A binder for this site on the R3H domain-containing protein from the Parcubacteria group had to cover a largely helical surface where greasy side chains lay beside small polar ones and a few charges. Burying nonpolar surface generally helps binding, but burying a polar group without a partner carries a cost. The structures and binding effects described here were all computed, and none was measured.

Target sequence: MNNELFLKILKEFLAKMGYGEDLIISQKESADEKIFEIEVPEAKYLIGEKGSNLTSLEFLVKMICQKQNIDTRKIFIDINNYRKERIKLLKETARLAAQKAVLTKEIVVLPPMSAFDRKIIHTELTINPNIKTESEGFAEERRVIVRPNF

Starting design, a 74-residue minibinder: MTKEEAEKFLAEIFELLIEAMIAAPAPEIMDSLVIFTKYYKIFEEAGDGDVFDESAVKELEKIKKNLEEILAKR

Here is the predicted structure of the unmutated complex.
Amino acid sequence: MNNELFLKILKEFLAKMGYGEDLIISQKESADEKIFEIEVPEAKYLIGEKGSNLTSLEFLVKMICQKQNIDTRKIFIDINNYRKERIKLLKETARLAAQKAVLTKEIVVLPPMSAFDRKIIHTELTINPNIKTESEGFAEERRVIVRPNF
Amino acid sequence: MTKEEAEKFLAEIFELLIEAMIAAPAPEIMDSLVIFTKYYKIFEEAGDGDVFDESAVKELEKIKKNLEEILAKR
Repeated sequence: MNNELFLKILKEFLAKMGYGEDLIISQKESADEKIFEIEVPEAKYLIGEKGSNLTSLEFLVKMICQKQNIDTRKIFIDINNYRKERIKLLKETARLAAQKAVLTKEIVVLPPMSAFDRKIIHTELTINPNIKTESEGFAEERRVIVRPNF
Repeated sequence: MTKEEAEKFLAEIFELLIEAMIAAPAPEIMDSLVIFTKYYKIFEEAGDGDVFDESAVKELEKIKKNLEEILAKR
């Protein structure tokens, strides 16, 4: 089964990182997606700056599975709820930026962030009629601009 | 670099990553893996035409060399 090979490869990689005895992995389904939730102490290295190590770990395991003709498009990893808490933080950031833009009648420029993070902000603010959002900048400097509608 | 050249370059690095995962502790390859993942996603999202400027090529060459050195020690 797709889940069994994915989990096996994930566990092997985590063991090579030194995580074996304190590791708890659970599975959750959300919509048509499966999420392997990893609970481990001292997760900072596994997560990395802005989740870069977590993203790369997920990508590598998926690519290894793809070489064995396993479909992993709907399988994901989270560590100590990092992605869940990141999304919550991004939604709050979006809401506060919109409030500021409306109150001041000036644009609000958010820090550069990944395409995934920018999508969370754009989506969160889609229903707000008082502002418009757009992404500006190139590559790693790309960021969201929150613009008031006068 | 052309899209075709970039695809071949990334394929070479991926094979080295797979071998290095078997041969070495994962912490030794993590930075290379992060850089590879970044550029693979840029490659996938790129349209037709050239990809990877000189800076990107230099980073990719650096991780390729690092992975080759790891494998040479086994």

The binder's first helix laid F14 and I18 against target M63, I64 and K67, while E15 formed a salt bridge with that lysine. Its second helix ran from A26, beside target F13 and M17, to Y40, beside target F59 and M63. Each mutant was made from the best design so far. Residues belong to the binder unless marked as the target's.

## Mutant 1

F14W, I18R, L33F and K38R together scored far below the starting design, which was kept. F14 and I18 had covered target M63, I64 and K67, L33 had rested on target S56 and L60, and K38 had paired with target E140. The mutant could not be placed reliably. Larger rings may have crowded the interface, or arginine may have suited the nonpolar target I64 poorly, but these effects could not be separated.

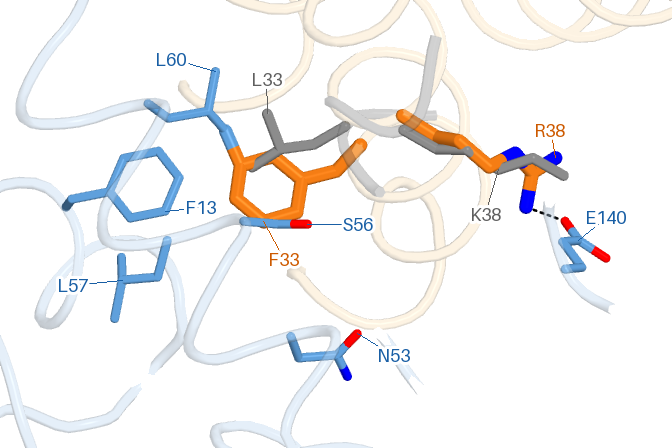
L33F and K38R, with old side chains in gray, new ones in orange and target residues, including S56, L60 and E140, in blue. Dashes in these pictures mark polar contacts in a single prediction; a bond that most other predictions lack is treated as absent in the text.

## Mutant 2

The single substitution F43Y was predicted to improve binding and was carried forward. Neither ring at this second-helix position made a lasting contact with the target. Elsewhere, F14 gained a contact with target I64. The added hydroxyl may have acted indirectly, though the contacts did not show how.

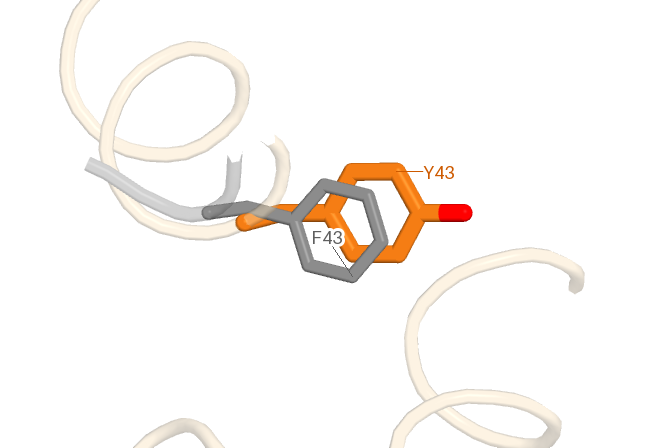
F43Y, with no target residue near enough to be drawn.

## Mutant 3

With A26I and F36V, predicted affinity decreased, and neither was kept. A26 had only grazed target Y45, whereas isoleucine reached target F13, K16 and M17. Farther along the second helix, valine lost the contact that F36 had made with target M63. New contacts appeared at target A139 and R118, but F14 left target I64 and I22 lost its backbone hydrogen bond to target K16. Removing the ring may have cost more than the isoleucine returned.

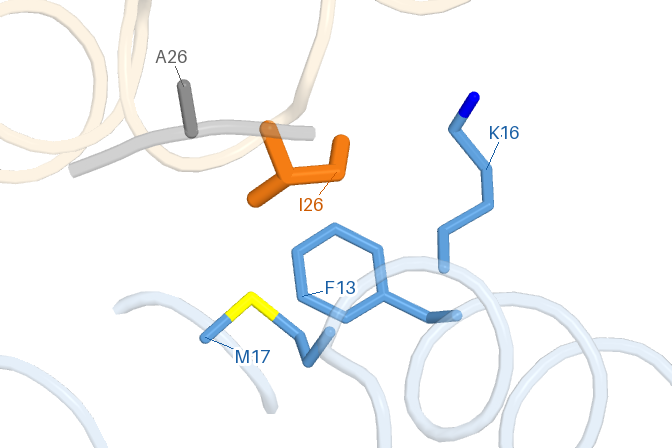
A26I beside target F13, K16 and M17.

## Mutant 4

E15A with L33T was strongly disfavored by the calculation and was discarded. No dependable bound structure emerged. Alanine removed the charge that had paired with target K67, while threonine put a shorter, partly polar side chain where leucine had met target S56 and L60. Either loss could have contributed.

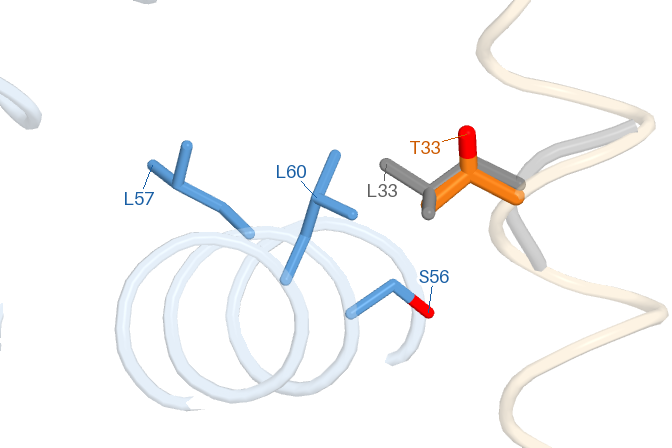
L33T with target S56, L57 and L60.

## Mutant 5

Combining L33H and F36W was predicted to impair binding severely, so the F43Y mutant remained the best design so far. The original residues, about a helical turn apart, had covered target S56, L60 and M63, but the mutant's placement was uncertain. A polar imidazole was plausibly a poor partner for target L60, although this mutant alone could not distinguish that from an effect of tryptophan's bulk.

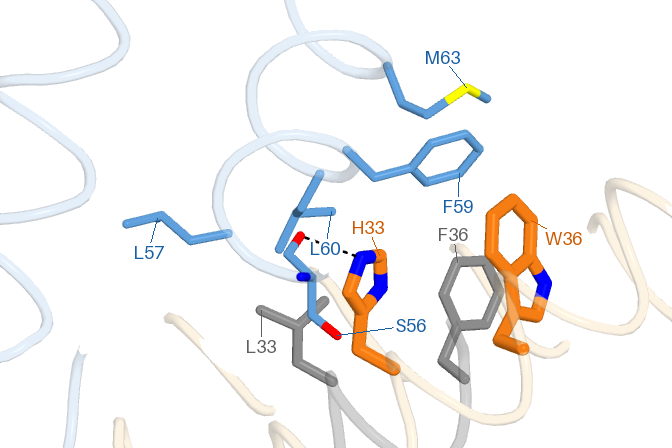
L33H and F36W with target S56, L57, F59, L60 and M63.

## Mutant 6

Predicted affinity decreased sharply with L33V and V34A, and both were dropped. L33 had lain against target S56 and L60, and V34 against target S52 and N53. No trustworthy arrangement was found for the mutant. Both replacements were nonpolar but smaller, suggesting that the middle of the second helix needed reach and shape as well as hydrophobicity.

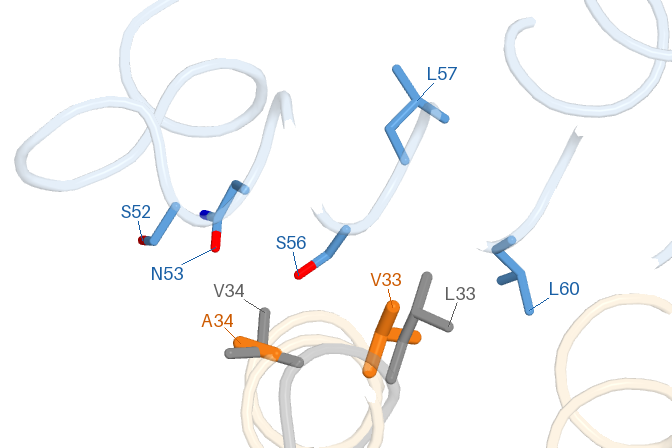
L33V and V34A near target S52, N53, S56 and L60.

## Mutant 7

The P25D and V34P mutant scored below the best design so far and was set aside. In the loop, P25 had leaned on target K16 and M17, while aspartate only brushed the lysine. Proline at 34 exchanged valine's packing against target S52 and N53 for glancing contacts with target N53 and S56. Lacking a backbone amide hydrogen, it may also have distorted the helix. New contacts from M21 to target I64 and from I29 to target F13 evidently did not compensate.

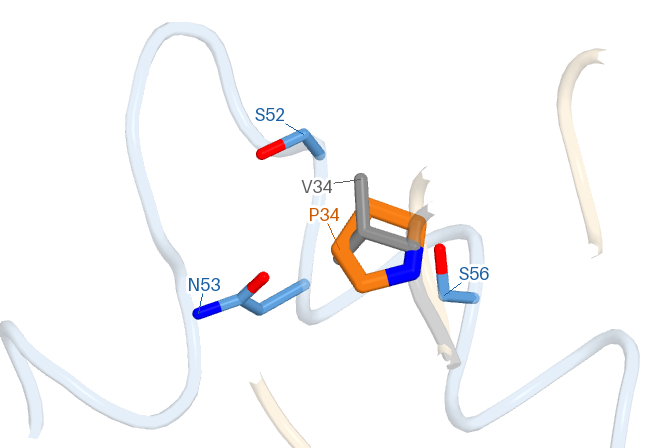
V34P beside target S52, N53 and S56.

## Mutant 8

F36W and K38H were together predicted to boost binding, and both were retained. Phenylalanine had contacted target M63, and the broader tryptophan covered target F59 as well. Histidine gave up the salt bridge to target E140, and T37 lost a hydrogen bond to target S56. The extra aromatic packing probably outweighed these polar losses, though the pair could not establish which substitution helped.

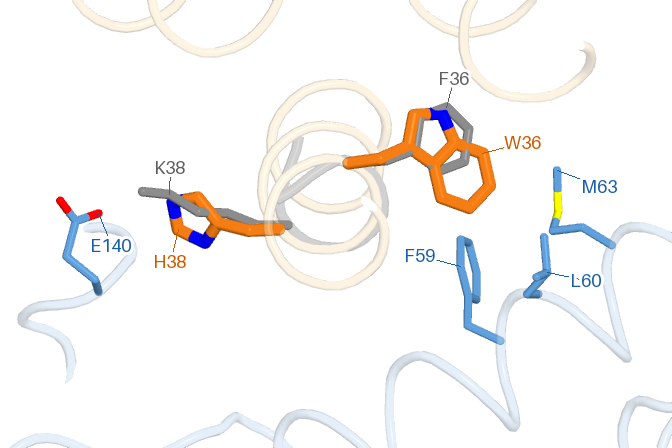
F36W and K38H with target F59, L60, M63 and E140.

## Mutant 9

With I22G, A26I, E28D and H38K, predicted affinity increased, making this the best design so far. A26 had by now settled against target M17, and isoleucine extended that contact to target Y19 and Y45, whose rings suit a nonpolar partner. The restored K38 lay against target E140. In the loop, G22 kept only a faint contact with target K16 in place of a backbone hydrogen bond, and position 28 had no stable partner before or after.

Elsewhere, F14 gained target K67 as E15 lost its salt bridge there, and M21 replaced M30 against target M17. No substitution could take sole credit, but A26I was evidently acceptable in a design with a ring at 36.

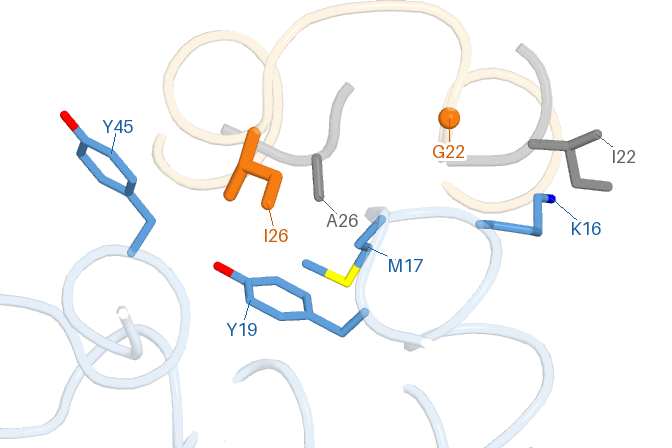
A26I and I22G near target K16, M17, Y19 and Y45, with the old binder laid onto the new pose.

## Mutant 10

The calculation strongly disfavored the combination of F14Y, G22S, K41R and E44M, and none was kept. F14 had contacted target L60, M63, I64 and K67. Tyrosine held only the leucine, and I18 also lost target I64. S22 skimmed target K16 as glycine had, R41 stayed on target F59, and M44 engaged that ring more fully than glutamate had. Lost first-helix packing was one possible cause, but the other changes could not be cleared.

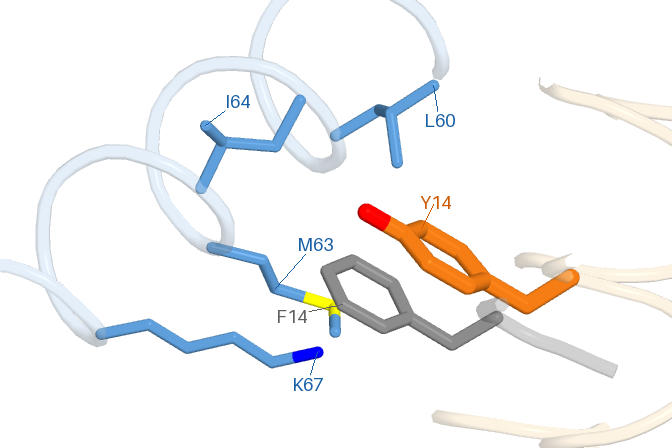
F14Y with target L60, M63, I64 and K67.

## Mutant 11

E15Q, G22L, M30R and E44D were predicted to diminish binding greatly and were rejected. E15, G22 and E44 had made only light contact with target K67, K16 and F59, respectively, whereas M30 had packed against target N53. Arginine at 30 may have brought a charge into a sheltered part of the interface, but without a reliable model of the complex this remained a guess.

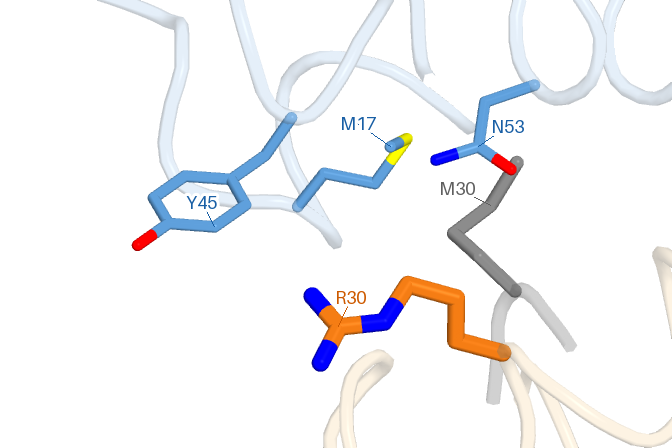
M30R near target M17, Y45 and N53.

## Mutant 12

The lone reversion W36F scored below the best design so far, so tryptophan stayed. In this background W36 had rested on target F59 and L60, while phenylalanine met only target M63. With position 36 isolated, the predicted preference for tryptophan was clear, probably because its fused rings spread farther over this nonpolar patch.

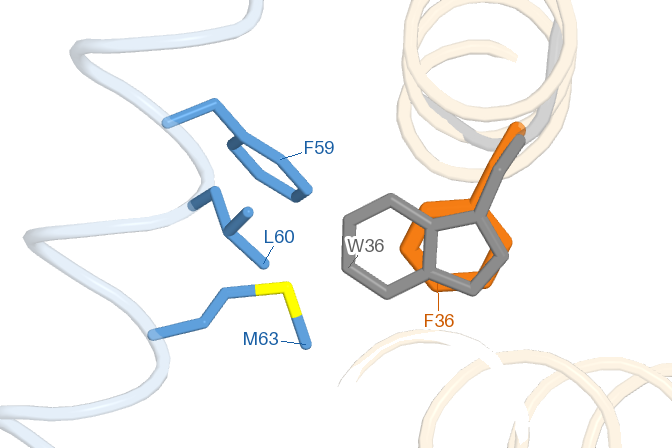
W36F beside target F59, L60 and M63.

## Mutant 13

L33K with E68Q caused a large decrease in predicted affinity, and the pair was discarded. The mutant had no well-defined position on the target. E68, in the third helix, had made no persistent target contact, so L33K was the likelier cause. It put a charge where leucine had fitted against target S56 and L60, and stripping water from a charge is costly.

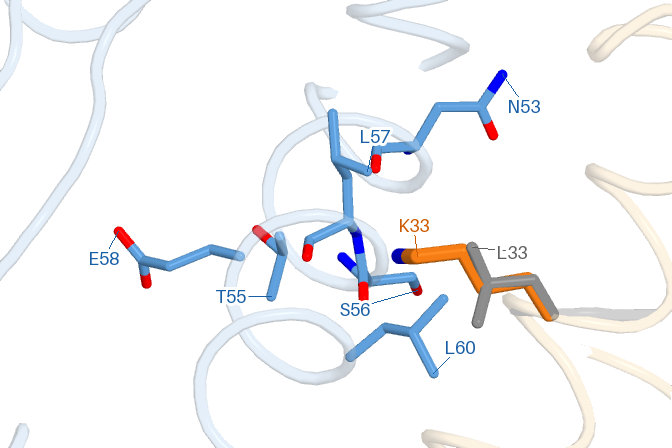
L33K laid onto the earlier design's pose, near target residues including S56, L57 and L60.

## Mutant 14

A mutant carrying E15R and V34I scored far below the best design so far and was not kept. Its bound arrangement was unresolved. Arginine may have been repelled by target K67, which E15 had lightly touched. Alternatively, isoleucine's extra carbon may have crowded target S52 and N53, where valine had fitted.

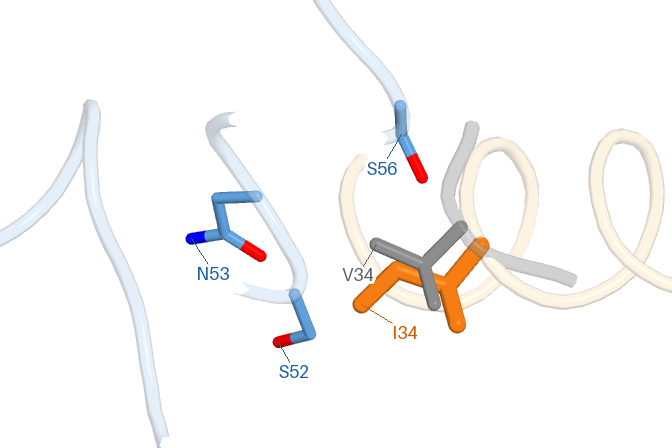
V34I with target S52, N53 and S56.

## Mutant 15

On its own, E44L was predicted to impair binding greatly, so glutamate stayed. Both side chains merely grazed target F59, meaning that the added hydrophobicity bought no real packing there. I26 lost target Y45, while M30 gained target M17. These modest shifts did not explain so large an effect.

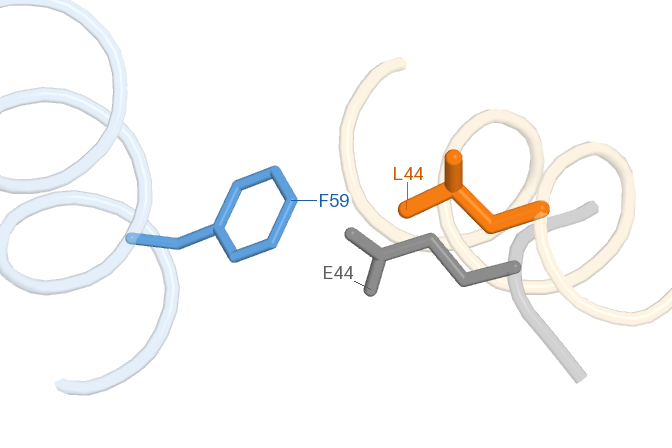
E44L beside target F59.

## Mutant 16

F14Q and A24G were favored by the calculation and carried forward. Phenylalanine had contacted target L60, M63, I64 and K67, yet glutamine kept only the leucine. Loop position 24 had no stable target contact in either form. On the second helix, however, M30 gained target M17 and L33 gained target L57.

A more flexible loop or a slimmer residue at 14 may have let that helix seat better. Tyrosine had lost the same contacts in mutant 10, so their loss alone was unlikely to explain that earlier result.

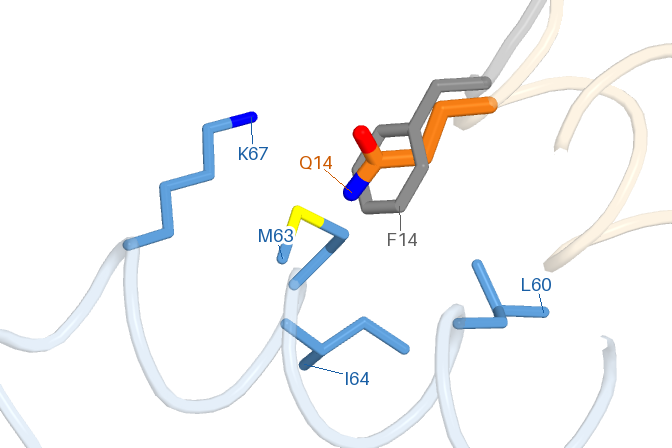
F14Q with target L60, M63, I64 and K67.

## Mutant 17

Predicted affinity decreased steeply with G22I, I26M, L33N and T37N, and all were dropped. G22 had skimmed target K16 and M17, and I26 had nestled among target M17, Y19 and Y45. L33 had covered target S56, L57 and L60, while T37 had hydrogen-bonded to target S56 and touched target F59. The mutant could not be positioned with confidence. A polar amide facing the target's leucines was one plausible fault among several.

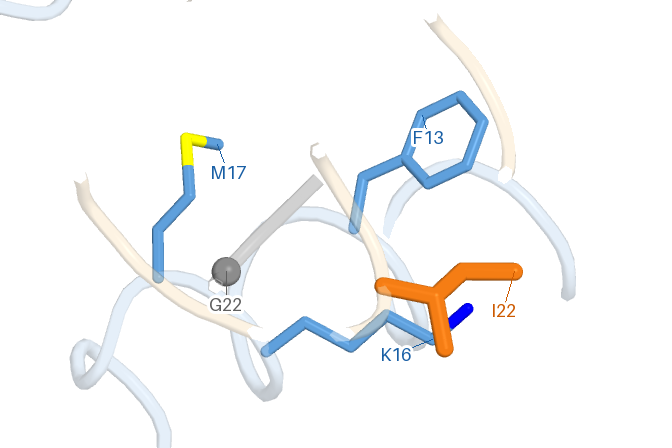
G22I laid onto the earlier design's pose, with target F13, K16 and M17.

## Mutant 18

I18T with Y40L was predicted to diminish binding, and neither was retained. Threonine kept isoleucine's contact with target F13 but lost target I64, and leucine kept tyrosine's contact with target M63 but lost target F59. Q14 also left target L60, and W36 left target F59. The smaller side chains seemed to loosen packing along both helices.

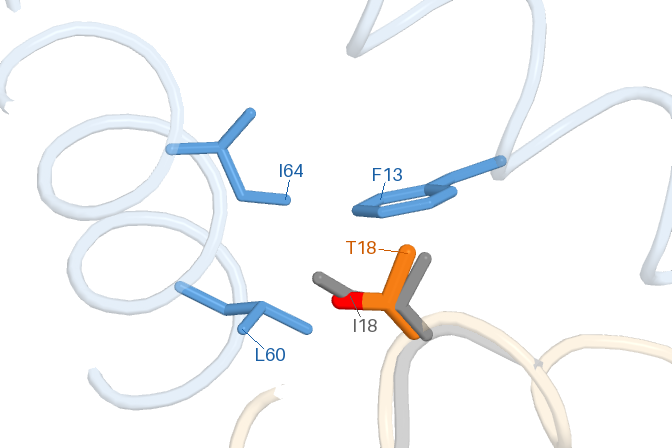
I18T near target F13, L60 and I64.

## The final design

Mutant 16 was the best design overall and scored far above the start. It carried F14Q, I22G, A24G, A26I, E28D, F36W and F43Y, and its interface was predicted with confidence.

Final sequence: MTKEEAEKFLAEIQELLIEAMGAGPIPDIMDSLVIWTKYYKIYEEAGDGDVFDESAVKELEKIKKNLEEILAKR

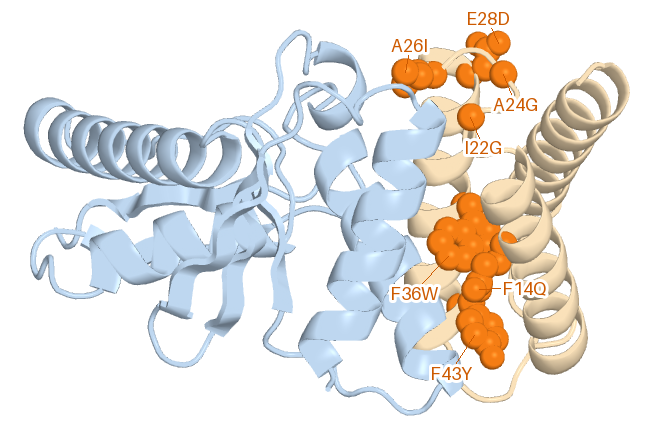
The whole final complex, with the target in pale blue, the binder in pale orange and side chains that differ from the start as orange spheres.

## What this target wanted from a binder

The predictions favored a closely fitted, mostly nonpolar face on the second helix. At its center were leucine at 33, against target S56, L57 and L60, and valine at 34, against target S52 and N53. Every mutant that altered either scored below the best design so far, although each also carried other substitutions. Tryptophan at 36, over target F59, L60 and M63, was favored over phenylalanine in a direct comparison. Nearby, T37 offered a hydroxyl to target S56, and Y40 laid a ring against target F59 and M63.

Around this center, the favored design used nonpolar I18, M21, I26 and M30 to cover target F13, M17, Y19, Y45 and I64. Position 14 did not need a ring, at least alongside G24. Salt bridges joined E15 to target K67 and K38 to target E140, though each was absent from a mutant that improved.

The predictions argued against polar, charged or resized side chains at 33, against replacing valine at 34, and against shrinking 36. More tentatively, they disfavored smaller residues at 18 and 40 and arginine at 15, 18 or 30. They also favored tyrosine over phenylalanine at 43 and, strongly, glutamate over leucine at 44, for reasons the contacts left unexplained.